# Editing a minibinder against Peptidase M15

The target is Peptidase M15 from Aquabacterium.

Target sequence: MNRLFLFLLLILPCHWAWAHEARTDALFEQWRTGREAQVQAFEAFLRGEQLSDVIPLAHLLRTASDWQRCRADPFEVPPPSNWPDVASTLRLVAELKRRQLLPPFEVHSAYRNPALNECAHGAEQSAHKTHFALDIVTAGDQSAWLASLCQFWRNEGQRWHMGLSRYSSGRIHIDTKRYRTWGNIGKAPLCAQ

Starting binder: MLNVSNEYIISAYEIYKEAGLTKDELYDVLKEDIGSEQGRQVLKIIMKYRNMTIEEFRKKILQ

Backbone model:
């Protein structure tokens, strides 16, 4: 057995994570060049709402994984008409973080403009388009904290208009469009007893 | 030949609409649940009718 390949396999995930994050930051800074006025307006909005520290801006402004294929931008400031829903969703995320109901996570998708949503064949009334939604991935075993997240959804989720689901891939969807959960296909909704 | 029930297909449609999934995201869910071949068949059905309401789709599938 070749021990060099084992070493490369153990090192490779950490290297890809650092390279992925560095590439995201570089791409974001390149994208915001020439867009400073709209980015600064959005940052000022978040600061006025005391939501500047909930999610790093480069993650919050991600569009969708399909952006390159769809010839869209990798980031986008949502229209101001969506900003109340951005704030609503970020207030929920901030509370979940404060209660330790969300371990460290990466945002995979957030706002999708109408053209990008259509190219990606997203649902017409997707919260990613019409409101605001976050698709996130967390590391590690989700089973214990997911039970606690479901308890939060049952006890307080209606107040937050909390939409919540987890898919078999481990992806978690969070929005504040409407109080609801949904689960795996053909199974009980997420957070059912 | 498709091995899943109509209720499974309707449930997948509900997830597509409720989560606002892209086509590729829905396929990832279907593939994990029922495998690539069955997943592609269900995906094709859902994409054909993706602009319906959930109620319209249910009626279409159960007719």
């Amino acid at each position: 057995m070749n021990r060099l390949f084992l070493f490369l396999l153990l090192i490779l995930p950490c290297h890809w994570a650092w390279a992925h994050e560095a590439r995201t930051d570089a791409l974001f800074e390149q994208w915001r060049t020439g867009r400073e006025a709209q980015v600064q307006a959005f940052e000022a909005f978040l600061r006025g709402e005391q939501l500047s520290d909930v999610i790093p801006l480069a993650h919050l402004l991600r569009t969708a994984s399909d952006w390159q294929r769809c010839r869209a931008d990798p980031f986008e400031v949502p229209p101001p008409s969506n900003w109340p829903d951005v704030a609503s969703t970020l207030r929920l995320v901030a509370e979940l973080k404060r209660r330790q109901l969300l371990p460290p996570f990466e945002v995979h998708s957030a706002y999708r403009n109408p053209a990008l949503n259509e190219c990606a064949h997203g649902a017409e009334q997707s919260a990613h388009k019409t409101h605001f939604a976050l698709d996130i991935v967390t590391a590690g075993d989700q089973s214990a904290w997911l039970a606690s997240l479901c308890q939060f959804w049952r006890n307080e989720g209606q107040r937050w208009h909390m939409g919540l689901s987890r898919y078999s891939s481990g992806r978690i969807h969070i929005d504040t469009k409407r109080y609801r959960t949904w689960g795996n296909i053909g199974k009980a909704p997420l957070c059912a007893q | 030949m498709l091995n899943v029930s109509n209720e499974y297909i309707i449930s997948a449609y509900e997830i597509y609409k409720e989560a606002g999934l892209t086509k590729d995201e829905l396929y990832d869910v279907l593939k994990e649940d029922i495998g690539s071949e069955q997943g592609r068949q269900v995906l094709k059905i859902i994409m054909k009718y993706r602009n319906m309401t959930i109620e319209e789709f249910r009626k279409k599938i159960l007719q």

Every structure and binding effect described here is predicted by computation, not measured.

1. What happens when the binder's Ile15 goes to Val and Asp33 to Asn? The predicted effect is positive, and both edits enter the running best. In the first helix, Val15 keeps isoleucine's contacts with the target's Trp182 and Ile185 but drops Asn184. In the second, Asn33 only grazes the target, much as aspartate did. The binder's Ser11 also gains a hydrogen bond to the backbone of target Gly186. Neither edit can be credited alone.

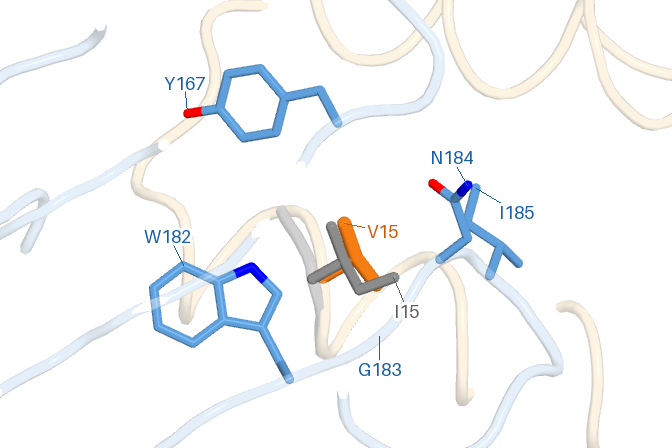
Ile15 to Val near target Trp182, Asn184 and Ile185, with the old side chain gray, the new one orange and target residues blue. Only one of the repeated predictions is pictured each time, with dashes for its possible hydrogen bonds; a bond that most other predictions lack is treated as absent in the text.

2. What about Asn51 to Lys, in a binder loop? Predicted affinity is higher, and the lysine is carried forward. Asparagine only brushed the target's Glu124, whereas lysine forms a salt bridge with its Glu118. A second positive charge at this glutamate, alongside the binder's Arg50, probably outweighs two contacts lost elsewhere.

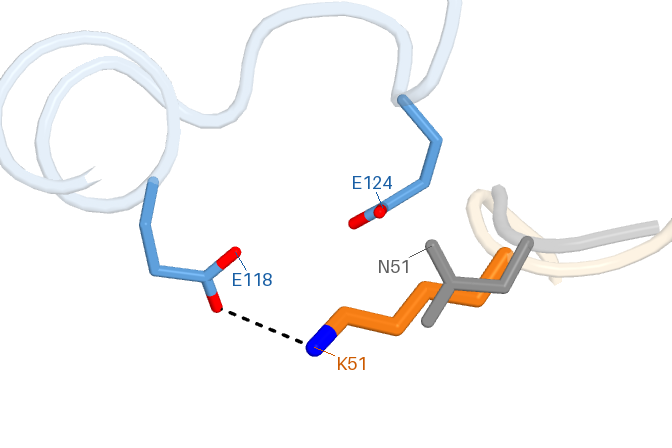
Asn51 to Lys, with target Glu118 and Glu124.

3. Next door, how does Arg50 to Lys fare? It is predicted to destabilize the complex, so arginine stays. Lysine keeps the salt bridge to target Glu118, but trades packing against His121 and a hydrogen bond to the Gly122 backbone for a hydrogen bond to His121. Arginine's broad, flat tip seems to offer more than charge.

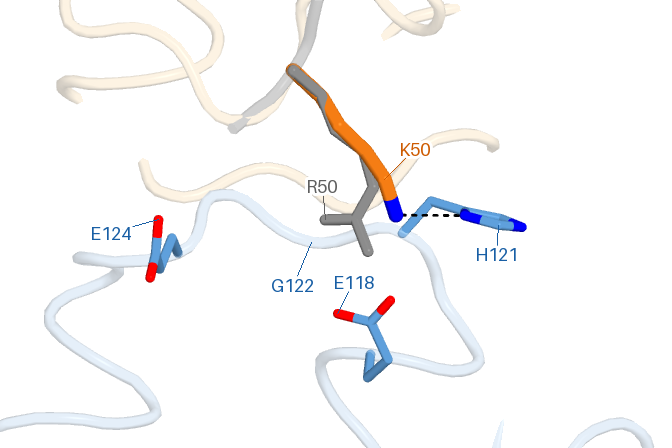
Arg50 to Lys, with target Glu118, His121 and Gly122.

4. What does Glu18 to Gln do in the binder's first helix? Predicted affinity is lower, and the edit is dropped. Glutamate forms salt bridges with the target's Arg178 and Arg180. Glutamine still rests against Trp182 and hydrogen-bonds to both arginines, so the missing negative charge is the likely cost.

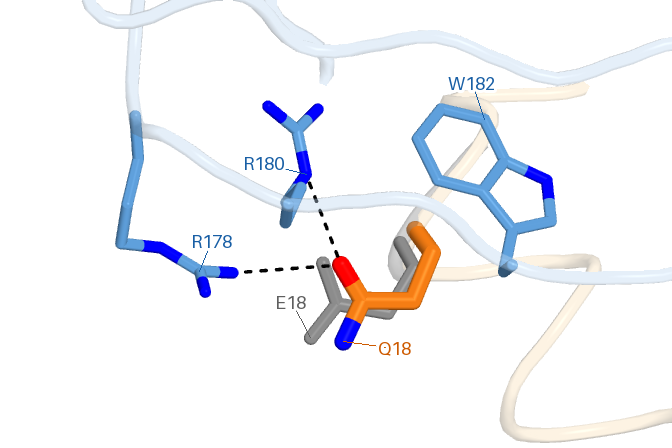
Glu18 to Gln, with target Arg178, Arg180 and Trp182.

5. How does the binder's second helix respond to Leu26 to Lys? The predicted effect is strongly negative, and leucine is retained. Leucine makes only glancing contact with target Ile185, and the variant yields no reliable bound structure, so contacts cannot explain the result. One possibility is that leucine supports the binder's own core, where a charge would be costly.

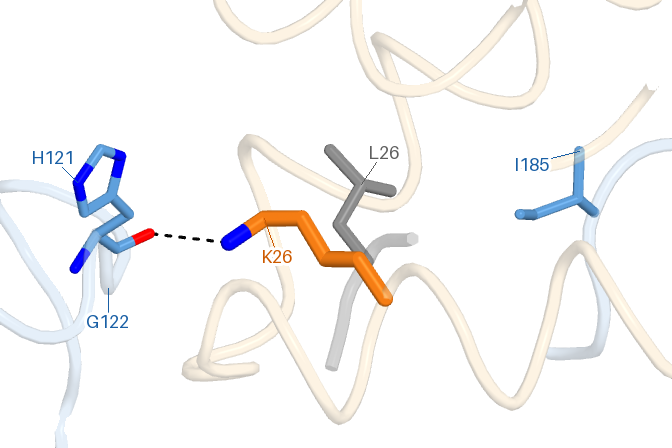
Leu26 to Lys, with target His121, Gly122 and Ile185.

6. What comes of pairing Glu18 to Phe with Gly20 to Tyr? Predicted affinity is much lower, and neither is kept. Phe18 still meets target Trp182 but forfeits both salt bridges. In the loop between the binder's first two helices, Tyr20 adds contacts with target residues including His173 and Arg180, yet loses glycine's backbone hydrogen bond to Ser126. Nearby bonds to the backbone of target Ala123 also vanish. Lost charge and a crowded turn could both contribute.

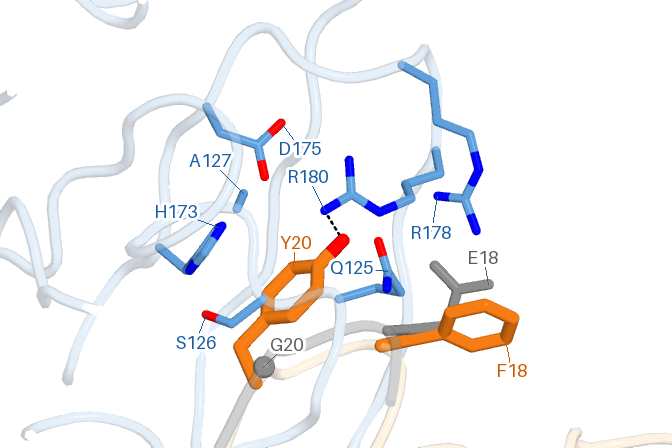
Gly20 to Tyr and Glu18 to Phe, with target Ser126, His173, Arg178 and Arg180.

7. And Ser11 to Tyr, in the binder's first helix? This variant is predicted to destabilize the complex greatly and is set aside. The ring lies against target Ile185 and Gly186, but serine's hydrogen bond to the Gly186 backbone is gone. A small polar group appears to suit this spot better than added bulk.

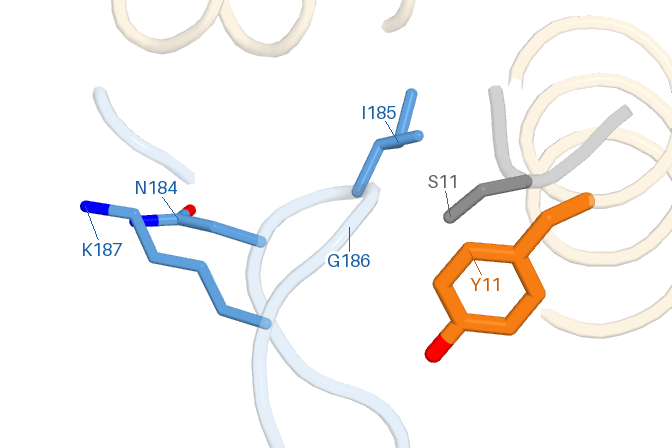
Ser11 to Tyr, with target Asn184, Ile185 and Gly186.

8. Further along that helix, what is the effect of Tyr16 to Phe? The predicted effect is negative, so tyrosine remains. Both rings sit against target Gly122 and Ala123, but only tyrosine hydrogen-bonds to the backbone of His121, Gly122 and Ala123. Since the edit removes just the hydroxyl, those bonds probably account for the difference.

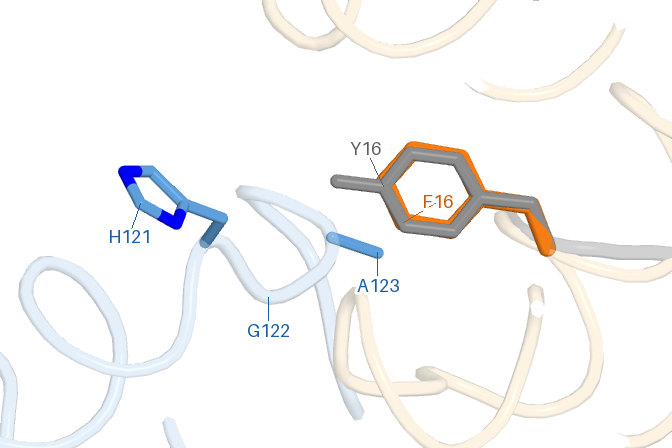
Tyr16 to Phe, with target His121, Gly122 and Ala123.

9. What if Glu18 to Gln comes together with Ala19 to Val? Predicted affinity is essentially unchanged, and the running best stands. Gln18 again lacks the salt bridges. At the end of the first helix, Val19 keeps alanine's contact with target Tyr167 and exchanges Trp182 for His173, where it also makes a backbone hydrogen bond. Because Gln18 alone lowers predicted affinity, valine may be compensating, though it is not tried by itself.

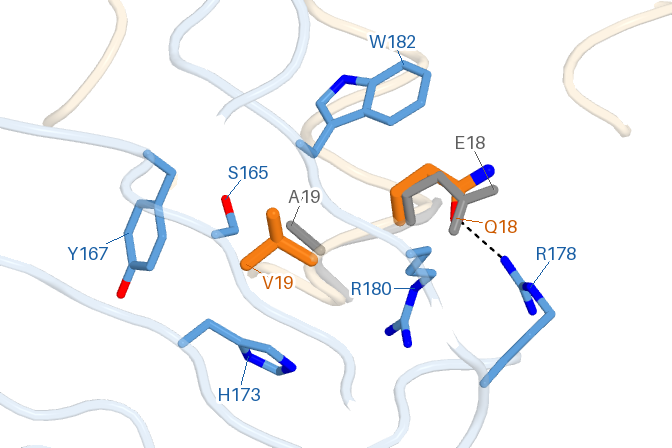
Ala19 to Val and Glu18 to Gln, with target Tyr167, His173, Arg178, Arg180 and Trp182.

10. Where does Glu14 to Asn, also in the first helix, lead? It is predicted to stabilize the complex and joins the running best. Glutamate had no lasting contact with the target, and asparagine only skims its Trp182, which explains little. The benefit may be indirect: the binder's Ala19 and Thr22 gain hydrogen bonds to target His173 and Asp66, respectively, although the binder's Glu25 loses a salt bridge to target Arg171.

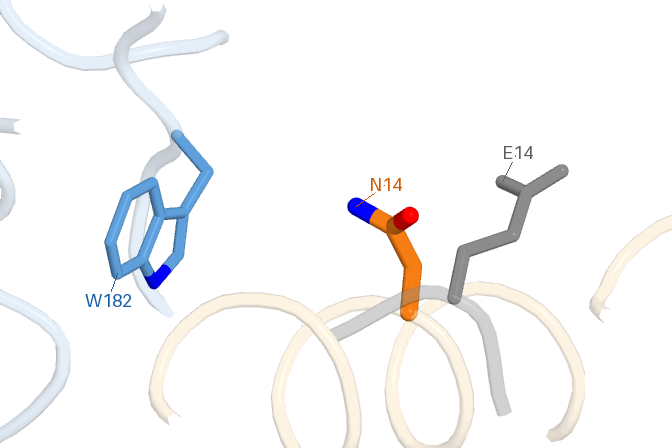
Glu14 to Asn, with target Trp182.

11. How do Ala19 to Gly and Lys23 to Phe perform together? Predicted affinity falls, and both are discarded. Glycine keeps the backbone hydrogen bond to target His173 but lacks the methyl group that touched Tyr167 and Trp182. At the start of the second helix, Phe23 preserves lysine's contacts with target Ala120 and His121. The lost methyl is a plausible cause, but the edits cannot be separated.

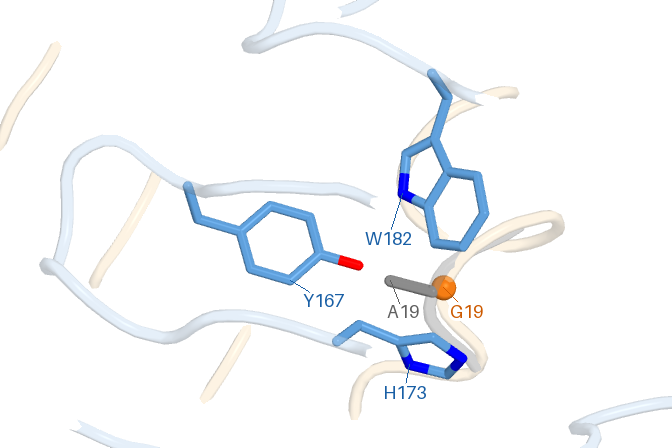
Ala19 to Gly, with target Tyr167, His173 and Trp182.

12. What follows from Ser11 to Leu plus Val29 to Met? The predicted effect is sharply negative, leaving the running best as it is. Leu11 loses the hydrogen bond to target Gly186 and hardly reaches the surface. In the second helix, Met29 keeps target Ile185 but lets go of Tyr167. The binder's Tyr16 also loses two hydrogen bonds. This echoes the tyrosine variant at position 11, though methionine may share the blame.

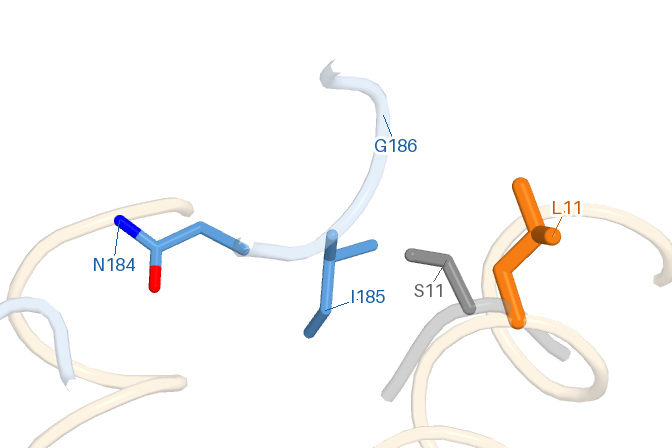
Ser11 to Leu, with target Asn184, Ile185 and Gly186.

13. What does Lys23 to Gln do on its own? It lowers predicted affinity and is not adopted. Glutamine keeps the backbone hydrogen bond to target Ala120 and the contact with His121, even adding a hydrogen bond there, so these contacts do not explain the loss. Both replacements tried here remove a positive charge, which may matter beside the binder's acidic Asp24 and Glu25.

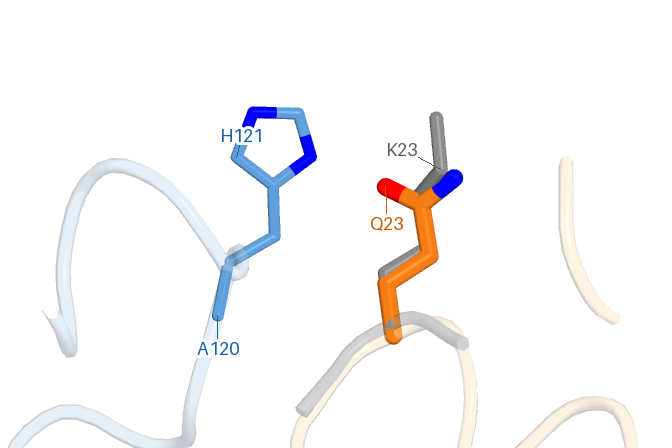
Lys23 to Gln, with target Ala120 and His121.

14. Back in the first helix, what about Val15 to Ala? Predicted affinity drops steeply, so valine stays. Valine nestles against target Trp182 and Ile185, which alanine scarcely reaches. Isoleucine also engaged both, suggesting that this hydrophobic patch needs more than a methyl group.

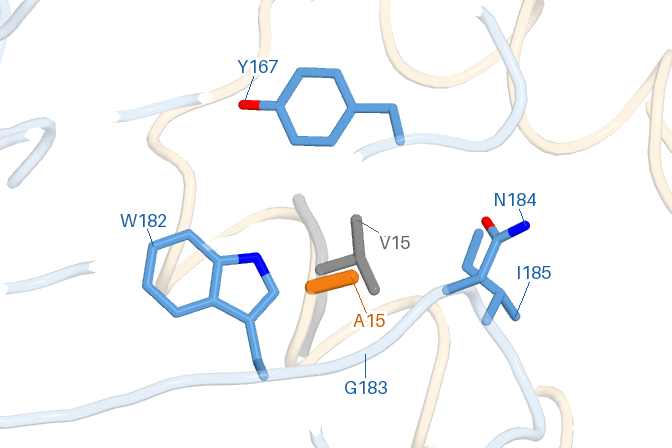
Val15 to Ala, with target Trp182 and Ile185.

15. How does Thr22 to Trp play out in the loop between the helices? It is predicted to destabilize the complex severely and is not kept. Tryptophan retains contact with target Arg112 and Ala120 and reaches Ala64 and Leu116, but gives up threonine's hydrogen bond to Asp66. The binder's Gly20 also loses its bond to target Ser126, so the large ring may be displacing the loop.

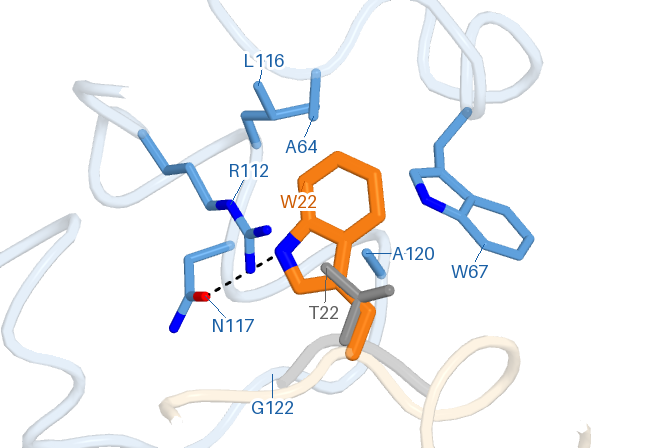
Thr22 to Trp, with target Ala64, Arg112, Leu116 and Ala120.

The best design overall is variant 10, which carries Glu14 to Asn, Ile15 to Val, Asp33 to Asn and Asn51 to Lys. Its interface is modelled with confidence, and its predicted affinity is far higher than the starting binder's.

Final binder: MLNVSNEYIISAYNVYKEAGLTKDELYDVLKENIGSEQGRQVLKIIMKYRKMTIEEFRKKILQ

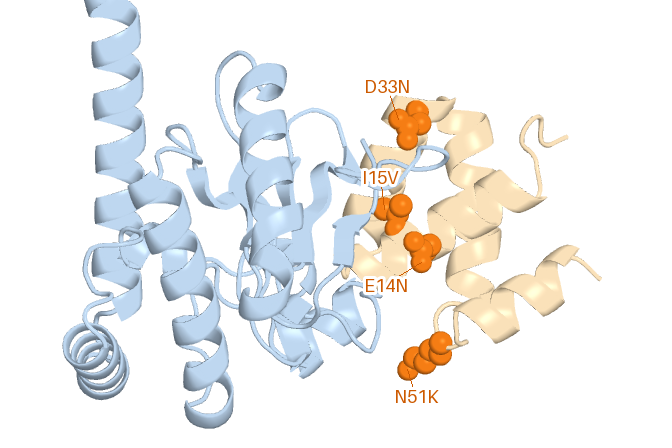
The final complex, with the target pale blue, the binder pale orange and side chains that differ from the start as orange spheres.

So what does this target want? The predictions favor a branched hydrophobic side chain at binder position 15, against target Trp182 and Ile185, with the binder's Ala19 and Val29 covering target Tyr167. They favor hydroxyls at binder Ser11 and Tyr16 to bond with the target's backbone, and a compact Gly20 and Thr22 in the connecting loop. They also favor matched charges: binder Glu18 facing target Arg178 and Arg180, and binder Arg50 and Lys51 facing target Glu118. The binder's Leu26 and Lys23 are worth keeping, for less certain reasons. The changes to avoid are bulk at binder positions 11 and 22 (and possibly 20), shrinking position 15 to alanine, a lysine at 26, and giving up a salt bridge or hydrogen bond merely to add contact area.